# Fitting a minibinder to a response regulatory domain

The target surface in this story is a largely hydrophobic patch: leucines and a methionine from one helix, a tryptophan from a loop, and polar company from a glutamine, a serine and lysines. It belongs to a response regulatory domain-containing protein from Sulfobacillus thermosulfidooxidans, and a 73-residue minibinder covers it.

Target sequence: MAIPGLVLIAEPQLMLHDLWASQLNALGLAWELVDPVKTLTNSQISEAQWLLLDASFGLEQVPAWLRAYPSLHVIVMSWDKEIQDFLPSHDRLSFLNKSSLKNRAALTQIFSHTTTSSL

Starting binder: MSRKEEIIELIEELKKKYPDSKDFLDYIKKEVKEIELDEKGEEILEKIYKLLLKIVNGEGDSKDVIEAFMLLN

The predicted pose of the binder on its target:
Amino acid sequence: MAIPGLVLIAEPQLMLHDLWASQLNALGLAWELVDPVKTLTNSQISEAQWLLLDASFGLEQVPAWLRAYPSLHVIVMSWDKEIQDFLPSHDRLSFLNKSSLKNRAALTQIFSHTTTSSL
Amino acid sequence: MSRKEEIIELIEELKKKYPDSKDFLDYIKKEVKEIELDEKGEEILEKIYKLLLKIVNGEGDSKDVIEAFMLLN
Repeated sequence: MAIPGLVLIAEPQLMLHDLWASQLNALGLAWELVDPVKTLTNSQISEAQWLLLDASFGLEQVPAWLRAYPSLHVIVMSWDKEIQDFLPSHDRLSFLNKSSLKNRAALTQIFSHTTTSSL
Repeated sequence: MSRKEEIIELIEELKKKYPDSKDFLDYIKKEVKEIELDEKGEEILEKIYKLLLKIVNGEGDSKDVIEAFMLLN
């Protein structure tokens, strides 16, 4: 099976780390838990295609990261669905309600390459 | 004390034990408050209560919190 790329996971809730691992393994996605500022500011990440970014890390650097890494898709995630209303429009920026972490079908949809993820 | 109130107290105790997961635990608390008190809701509340009580009594771990999360819709 082809693996589309590396998923970087910026998840501050420690209880959720094993659940992220289980769900991404079931989807056949390679992944790495990261500190997003350290990894994206100081590192070259040629193989990463996705960043799952907990909104608690702040959103101010996201536009710069999208410019610096043209192949990177950023998924801002939060328990609060209203955070979606503060995201700038960008083809490689989307939102995930963290309640969806238990729903593998919803996770499959977010990692699709379609431009319809805005629904 | 209602089952919801008992679960909320257990969650507050768990936040002391697992401060690195307080936002996740607060999410579970919010969802518990919103459960409808019909027959199915009461059954879900009872299952969540037993899972969290097990942890507080020293007989469970964070996997029981994940199982409680999976019971929420």

All structures here are computed, and every verdict on binding is a prediction from a modeled interface, with nothing measured.

At the start, a binder loop carrying Tyr18, Asp20 and Ser21 lies against target Leu14 and Met15. The binder's second helix brings Asp23, Phe24 and Tyr27 to a stretch running from target Gln13 to Trp79 and Ser99, while its fourth helix spans target Met15, Leu19 and Lys102. Each step makes one substitution in the parent sequence, meaning the best design so far.

## Step 1: p.Phe69Trp

Introduced into this binder, p.Phe69Trp is a predicted improvement for binding. Phe69, on the fourth helix, rests against target Leu19, Trp79, Ser99 and Lys102, and its backbone hydrogen-bonds to that lysine. Tryptophan keeps all of this, and neighboring binder Met70 now reaches target Leu19 too. The larger ring plausibly fills this broad site more fully. Trp69 joins the parent sequence.

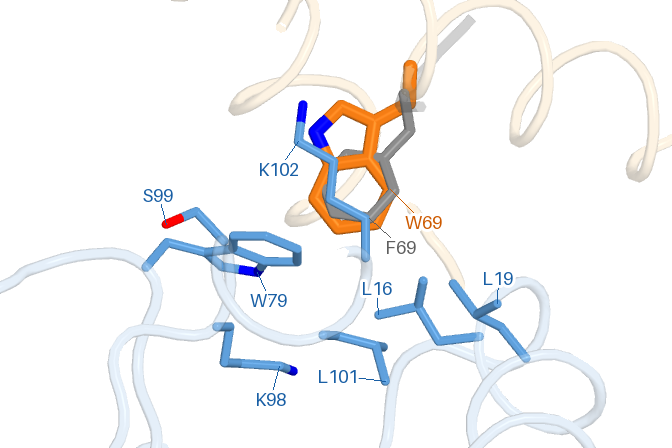
Binder p.Phe69Trp, with the old side chain gray, the new one orange, and target Leu16, Leu19, Trp79, Lys98, Ser99, Leu101 and Lys102 blue. Here and below, any dashes link polar atoms that lie close in one sampled model; the discussion ignores those that don't recur across predictions.

## Step 2: p.Asp20Tyr

Applied to the new parent, p.Asp20Tyr is predicted to be highly detrimental to binding. Both residues at this loop position touch target Leu14 and share a backbone-to-backbone hydrogen bond with it, so the contacts do not explain the loss. A bulky ring may suit the loop poorly. Asp20 stays.

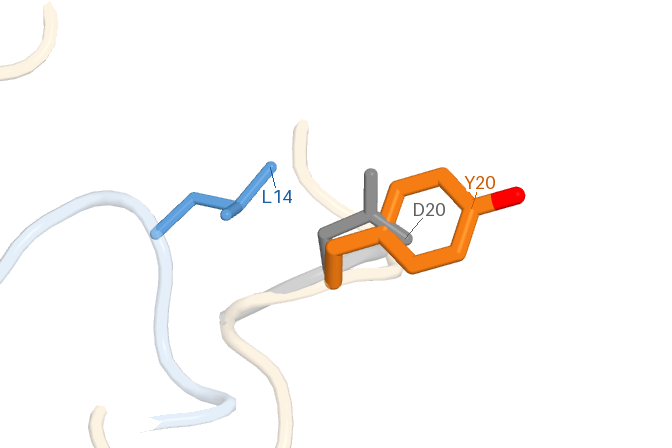
Binder p.Asp20Tyr beside target Leu14.

## Step 3: p.Phe24Val

With p.Phe24Val, modeled binding to the target drops sharply. Phe24, on the second helix, nestles among target Gln13, Met15, Leu16 and Trp79, with a hydrogen bond from its backbone to Gln13. The valine variant cannot be placed reliably on the target, perhaps because it gives up the ring's surface and offers no interaction in exchange. The parent keeps Phe24.

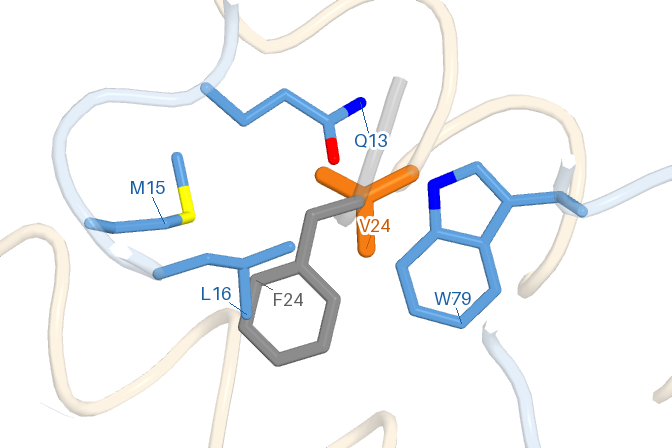
Binder p.Phe24Val with target Gln13, Met15, Leu16 and Trp79.

## Step 4: p.Phe24Trp

If p.Phe24Trp goes ahead, the parent sequence is expected to be the better binder by far. Phenylalanine's contacts around target Met15 and Trp79 give way to an uncertain binding arrangement. The same enlargement that helps at binder position 69 may simply lack room here, and it is dropped.

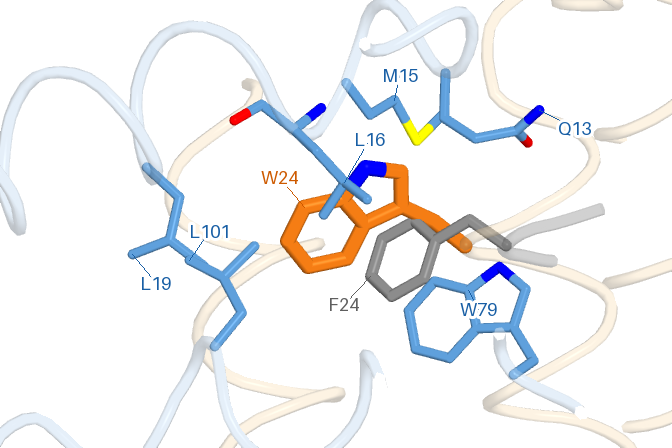
Binder p.Phe24Trp, overlaid on the parent's pose, among target Gln13, Met15, Leu16, Leu19, Trp79 and Leu101.

## Step 5: p.Asp20Phe

Compared with the parent sequence, p.Asp20Phe is predicted to reduce affinity greatly. Aspartate lies against target Leu14, whereas the phenylalanine variant yields no dependable complex. Rings with and without a hydroxyl now fare badly here, which suggests that aromatic bulk is the problem. Asp20 remains.

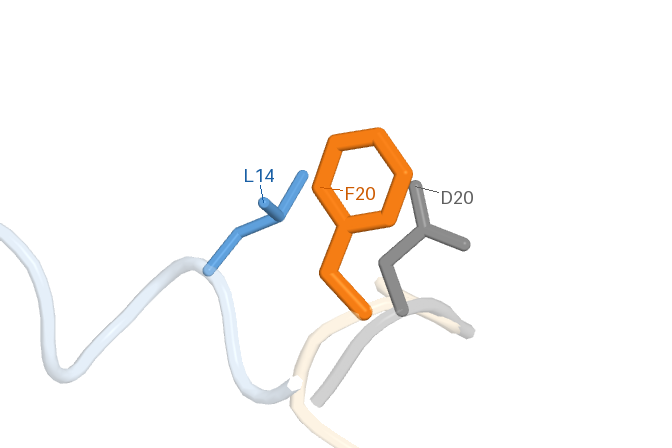
Binder p.Asp20Phe, overlaid on the parent's pose, next to target Leu14.

## Step 6: p.Leu25Phe

After p.Leu25Phe, the binder is expected to bind much more loosely. In the parent, this second-helix leucine touches target Met15, and so does phenylalanine, leaving no explanation in the contacts. One possibility is that the ring disturbs the binder's own packing. Leu25 is retained.

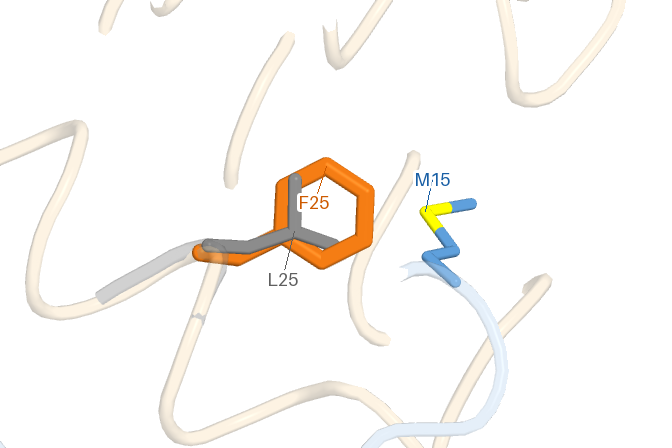
Binder p.Leu25Phe near target Met15.

## Step 7: p.Met70Thr

Introduced into the fourth helix, p.Met70Thr is a predicted setback for binding. Methionine's long, flexible side chain reaches target Leu19 and Lys102, but threonine makes no consistent contact with the target. It is probably too short to cross the gap, and Met70 stays.

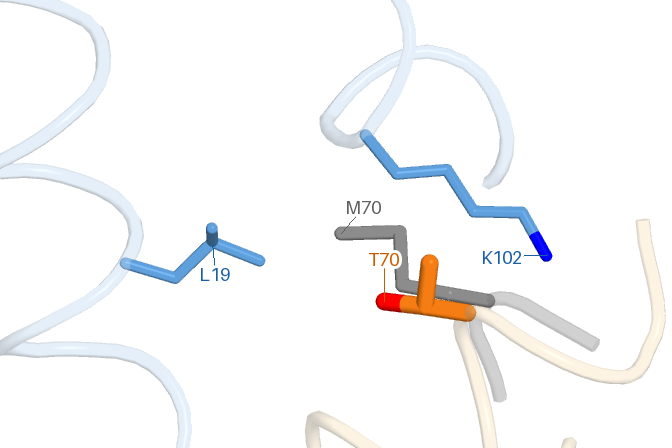
Binder p.Met70Thr with target Leu19 and Lys102.

## Step 8: p.Trp69Glu

Applied to this binder, p.Trp69Glu is predicted to be severely detrimental to binding. Tryptophan covers target Leu19, Trp79, Ser99 and Lys102; with glutamate, the binder finds no convincing placement. A nearby lysine can make an acid look attractive, but the site appears to need the broad nonpolar face that phenylalanine and tryptophan supply. Trp69 is kept.

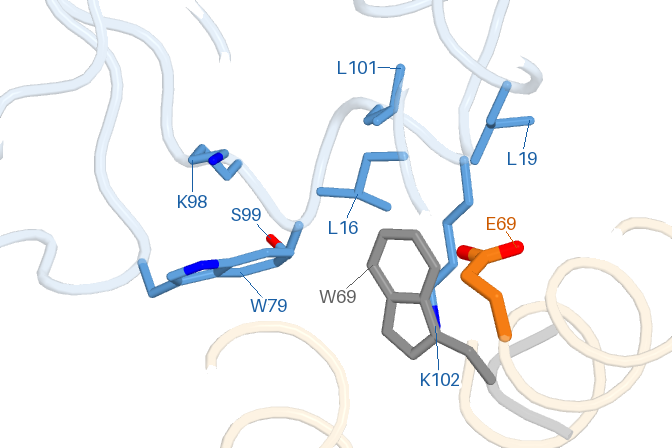
Binder p.Trp69Glu, overlaid on the parent's pose, amid target residues including Leu19, Trp79, Ser99 and Lys102.

## Step 9: p.Leu72Ile

With p.Leu72Ile, modeled binding holds steady. Leu72, near the end of the fourth helix, only grazes target Lys102 in the parent, while isoleucine hydrogen-bonds to it through the backbone. That bond brings no evident advantage, and the parent is unchanged.

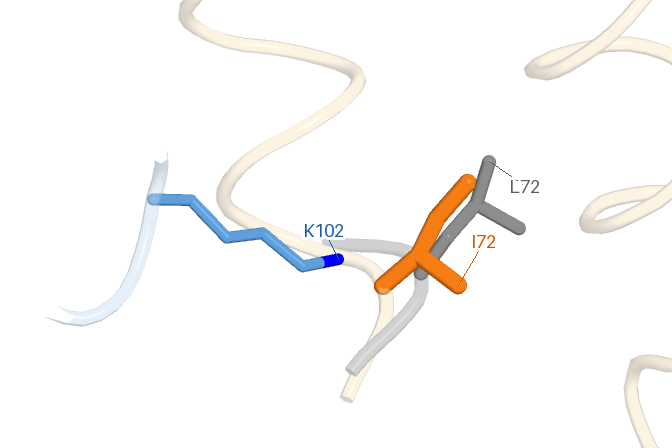
Binder p.Leu72Ile beside target Lys102.

## Step 10: p.Ser21Asn

If p.Ser21Asn goes ahead, the variant is expected to roughly match the parent sequence as a binder. Ser21, in the loop, hydrogen-bonds to the backbone of target Leu14 and Met15 and leans on Met15. Asparagine preserves these interactions and adds packing against target Gln13 and Leu14, while binder Asp23 loses its packing against Gln13. Gain and loss may cancel. The substitution is not carried forward.

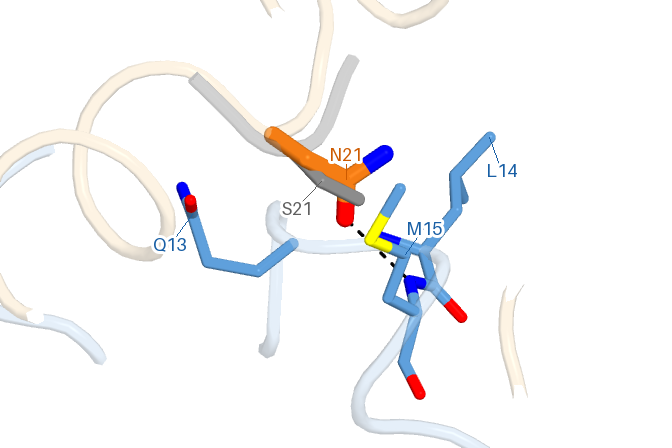
Binder p.Ser21Asn with target Gln13, Leu14 and Met15.

## Step 11: p.Glu67Lys

Compared with the parent sequence, p.Glu67Lys is predicted to preserve affinity. Neither residue at this fourth-helix position keeps up any contact with the target, which probably explains why even a charge reversal matters so little. Glu67 stays.

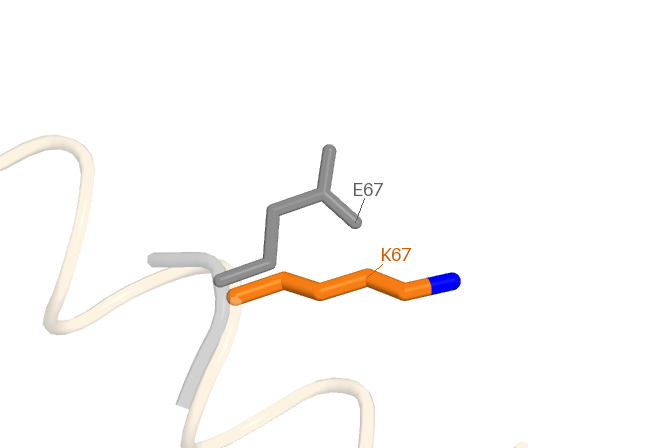
Binder p.Glu67Lys, with no target residue close enough to draw.

## Step 12: p.Ser21Asp

After p.Ser21Asp, the binder is expected to bind more tightly. Aspartate keeps serine's hydrogen bonds to the backbone of target Leu14 and Met15, and extends its packing from Met15 to Gln13 and Leu14. Binder Asp23 again stops packing against target Gln13.

These are the contacts asparagine makes without benefit, so charge is the likely difference. Target Leu14 and Met15 begin a helix, where exposed backbone NH groups and a partial positive charge tend to welcome a carboxylate. Asp21 joins Trp69 in the parent sequence.

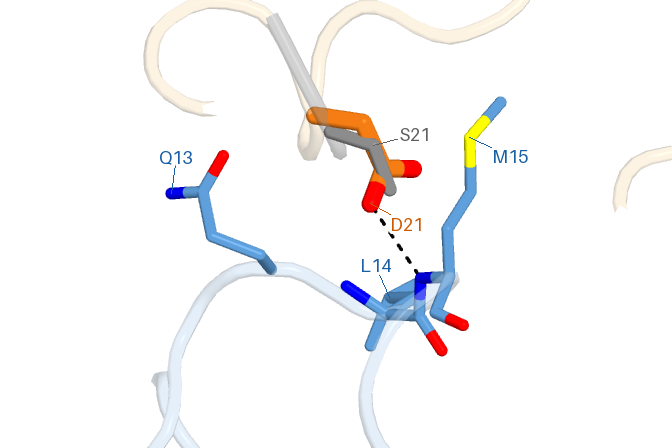
Binder p.Ser21Asp alongside target Gln13, Leu14 and Met15.

## Step 13: p.Asp21Glu

Introduced into this new parent, p.Asp21Glu is a predicted setback for binding. Glutamate has the same charge and the same target contacts, but its neighbors pay a price: binder Asp20 no longer touches target Leu14, and binder Asp23 loses its backbone hydrogen bond to target Gln13. The extra methylene may push the loop out of position. Asp21 remains.

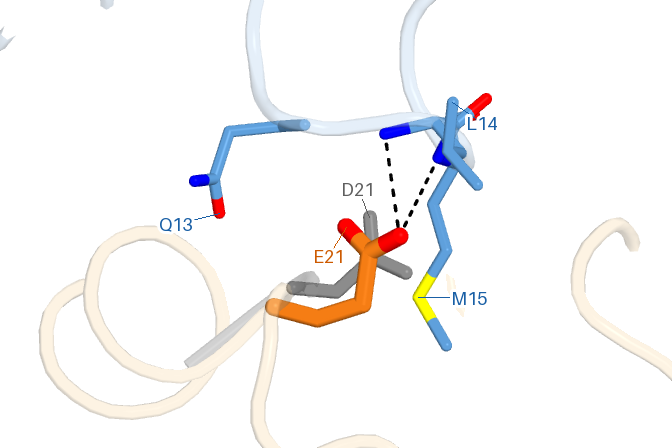
Binder p.Asp21Glu with target Gln13, Leu14 and Met15.

## Step 14: p.Phe24Thr

Applied to this binder, p.Phe24Thr is predicted to be neutral for binding. Threonine still touches target Met15, Leu16 and Trp79 and retains the backbone hydrogen bond to Gln13, while a side-chain hydrogen bond replaces the ring's packing against that glutamine. Elsewhere, binder Asp20 gains a backbone hydrogen bond to target Gln13, binder Asp23 touches Gln13 again, and binder Glu31 forms a salt bridge with target Lys102.

These additions may compensate for the missing ring. Valine is similar in size and lacks the hydroxyl, but its step precedes Asp21, so the hydroxyl alone cannot be credited for the contrast. The parent keeps Phe24.

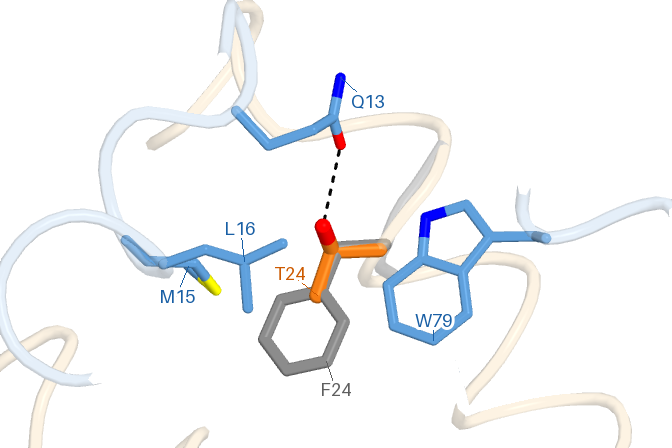
Binder p.Phe24Thr among target Gln13, Met15, Leu16 and Trp79.

## Step 15: p.Asp20Thr

With p.Asp20Thr, computed binding stays about level. Threonine lies against target Leu14 as aspartate does, although binder Tyr27 loses touch with target Ser99. In this parent, at least, position 20 seems able to do without its charge when the side chain stays compact. Asp20 is retained.

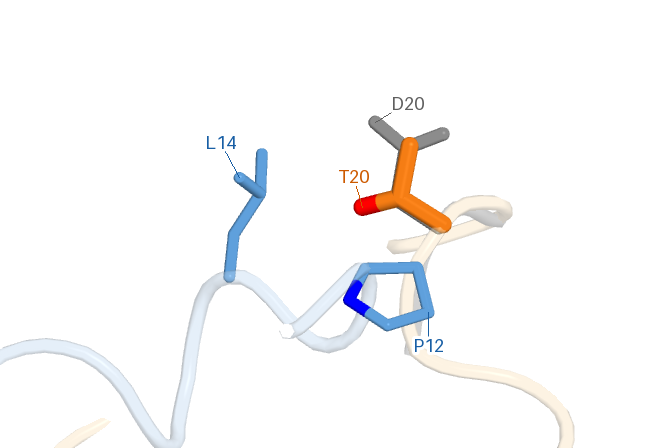
Binder p.Asp20Thr near target Pro12 and Leu14.

## Step 16: p.Phe24Tyr

If p.Phe24Tyr goes ahead, the parent sequence is predicted to be much the better binder. Phenylalanine fits among target Gln13, Met15, Leu16 and Trp79, but the tyrosine variant has no trustworthy bound structure. Unlike threonine's hydroxyl, tyrosine's sits at the far end of a ring, where it may find neither room nor a partner. Phe24 stays.

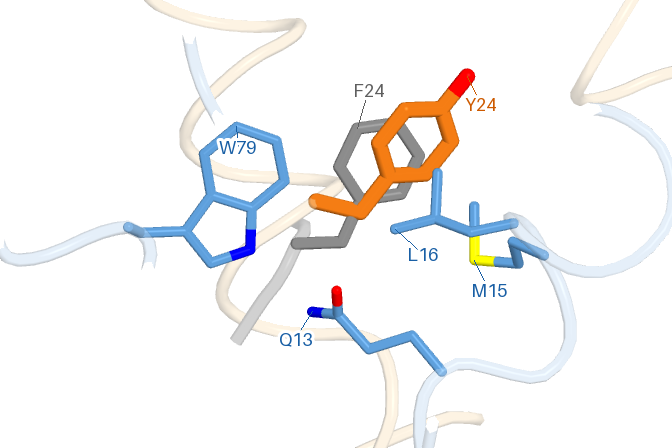
Binder p.Phe24Tyr with target Gln13, Met15, Leu16 and Trp79.

## The final design: p.Ser21Asp/p.Phe69Trp

The best design overall carries p.Ser21Asp/p.Phe69Trp. It is predicted to bind better than the starting sequence, and its interface is modeled with confidence.

Final binder: MSRKEEIIELIEELKKKYPDDKDFLDYIKKEVKEIELDEKGEEILEKIYKLLLKIVNGEGDSKDVIEAWMLLN

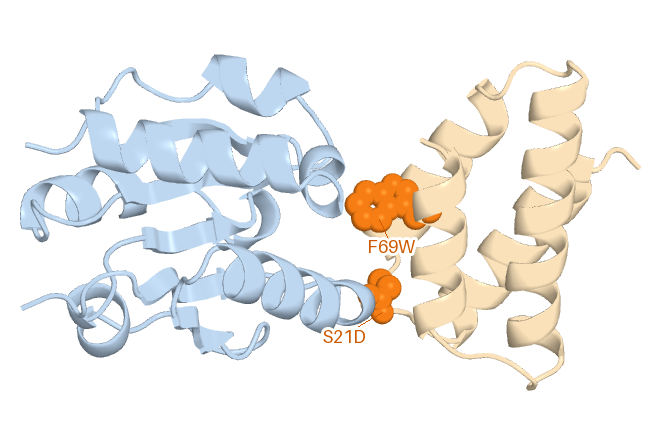
The whole final complex, with the target pale blue, the binder pale orange and the side chains of p.Ser21Asp/p.Phe69Trp as orange spheres.

## What this target wants from a binder

The predictions favor an interface carried by binder positions 21, 24, 69 and 70. At 69, they prefer a large aromatic across target Leu19, Trp79, Ser99 and Lys102, with tryptophan ahead of phenylalanine, supported by a long nonpolar side chain such as methionine at 70. At 21, they favor a short acid that meets the backbone of target Leu14 and Met15: aspartate outdoes serine, asparagine and glutamate. At 24, phenylalanine suits the space by target Met15, Leu16 and Trp79, and threonine is a comparable option when Asp21 is present.

The predictions argue against aromatics at binder position 20, phenylalanine at 25, glutamate at 69, threonine at 70, and valine, tryptophan or tyrosine at 24. The substitutions at 67 and 72 make little computed difference. Added bulk pays off only at position 69, while the loop that meets the start of the target's helix fares best with compact, polar side chains.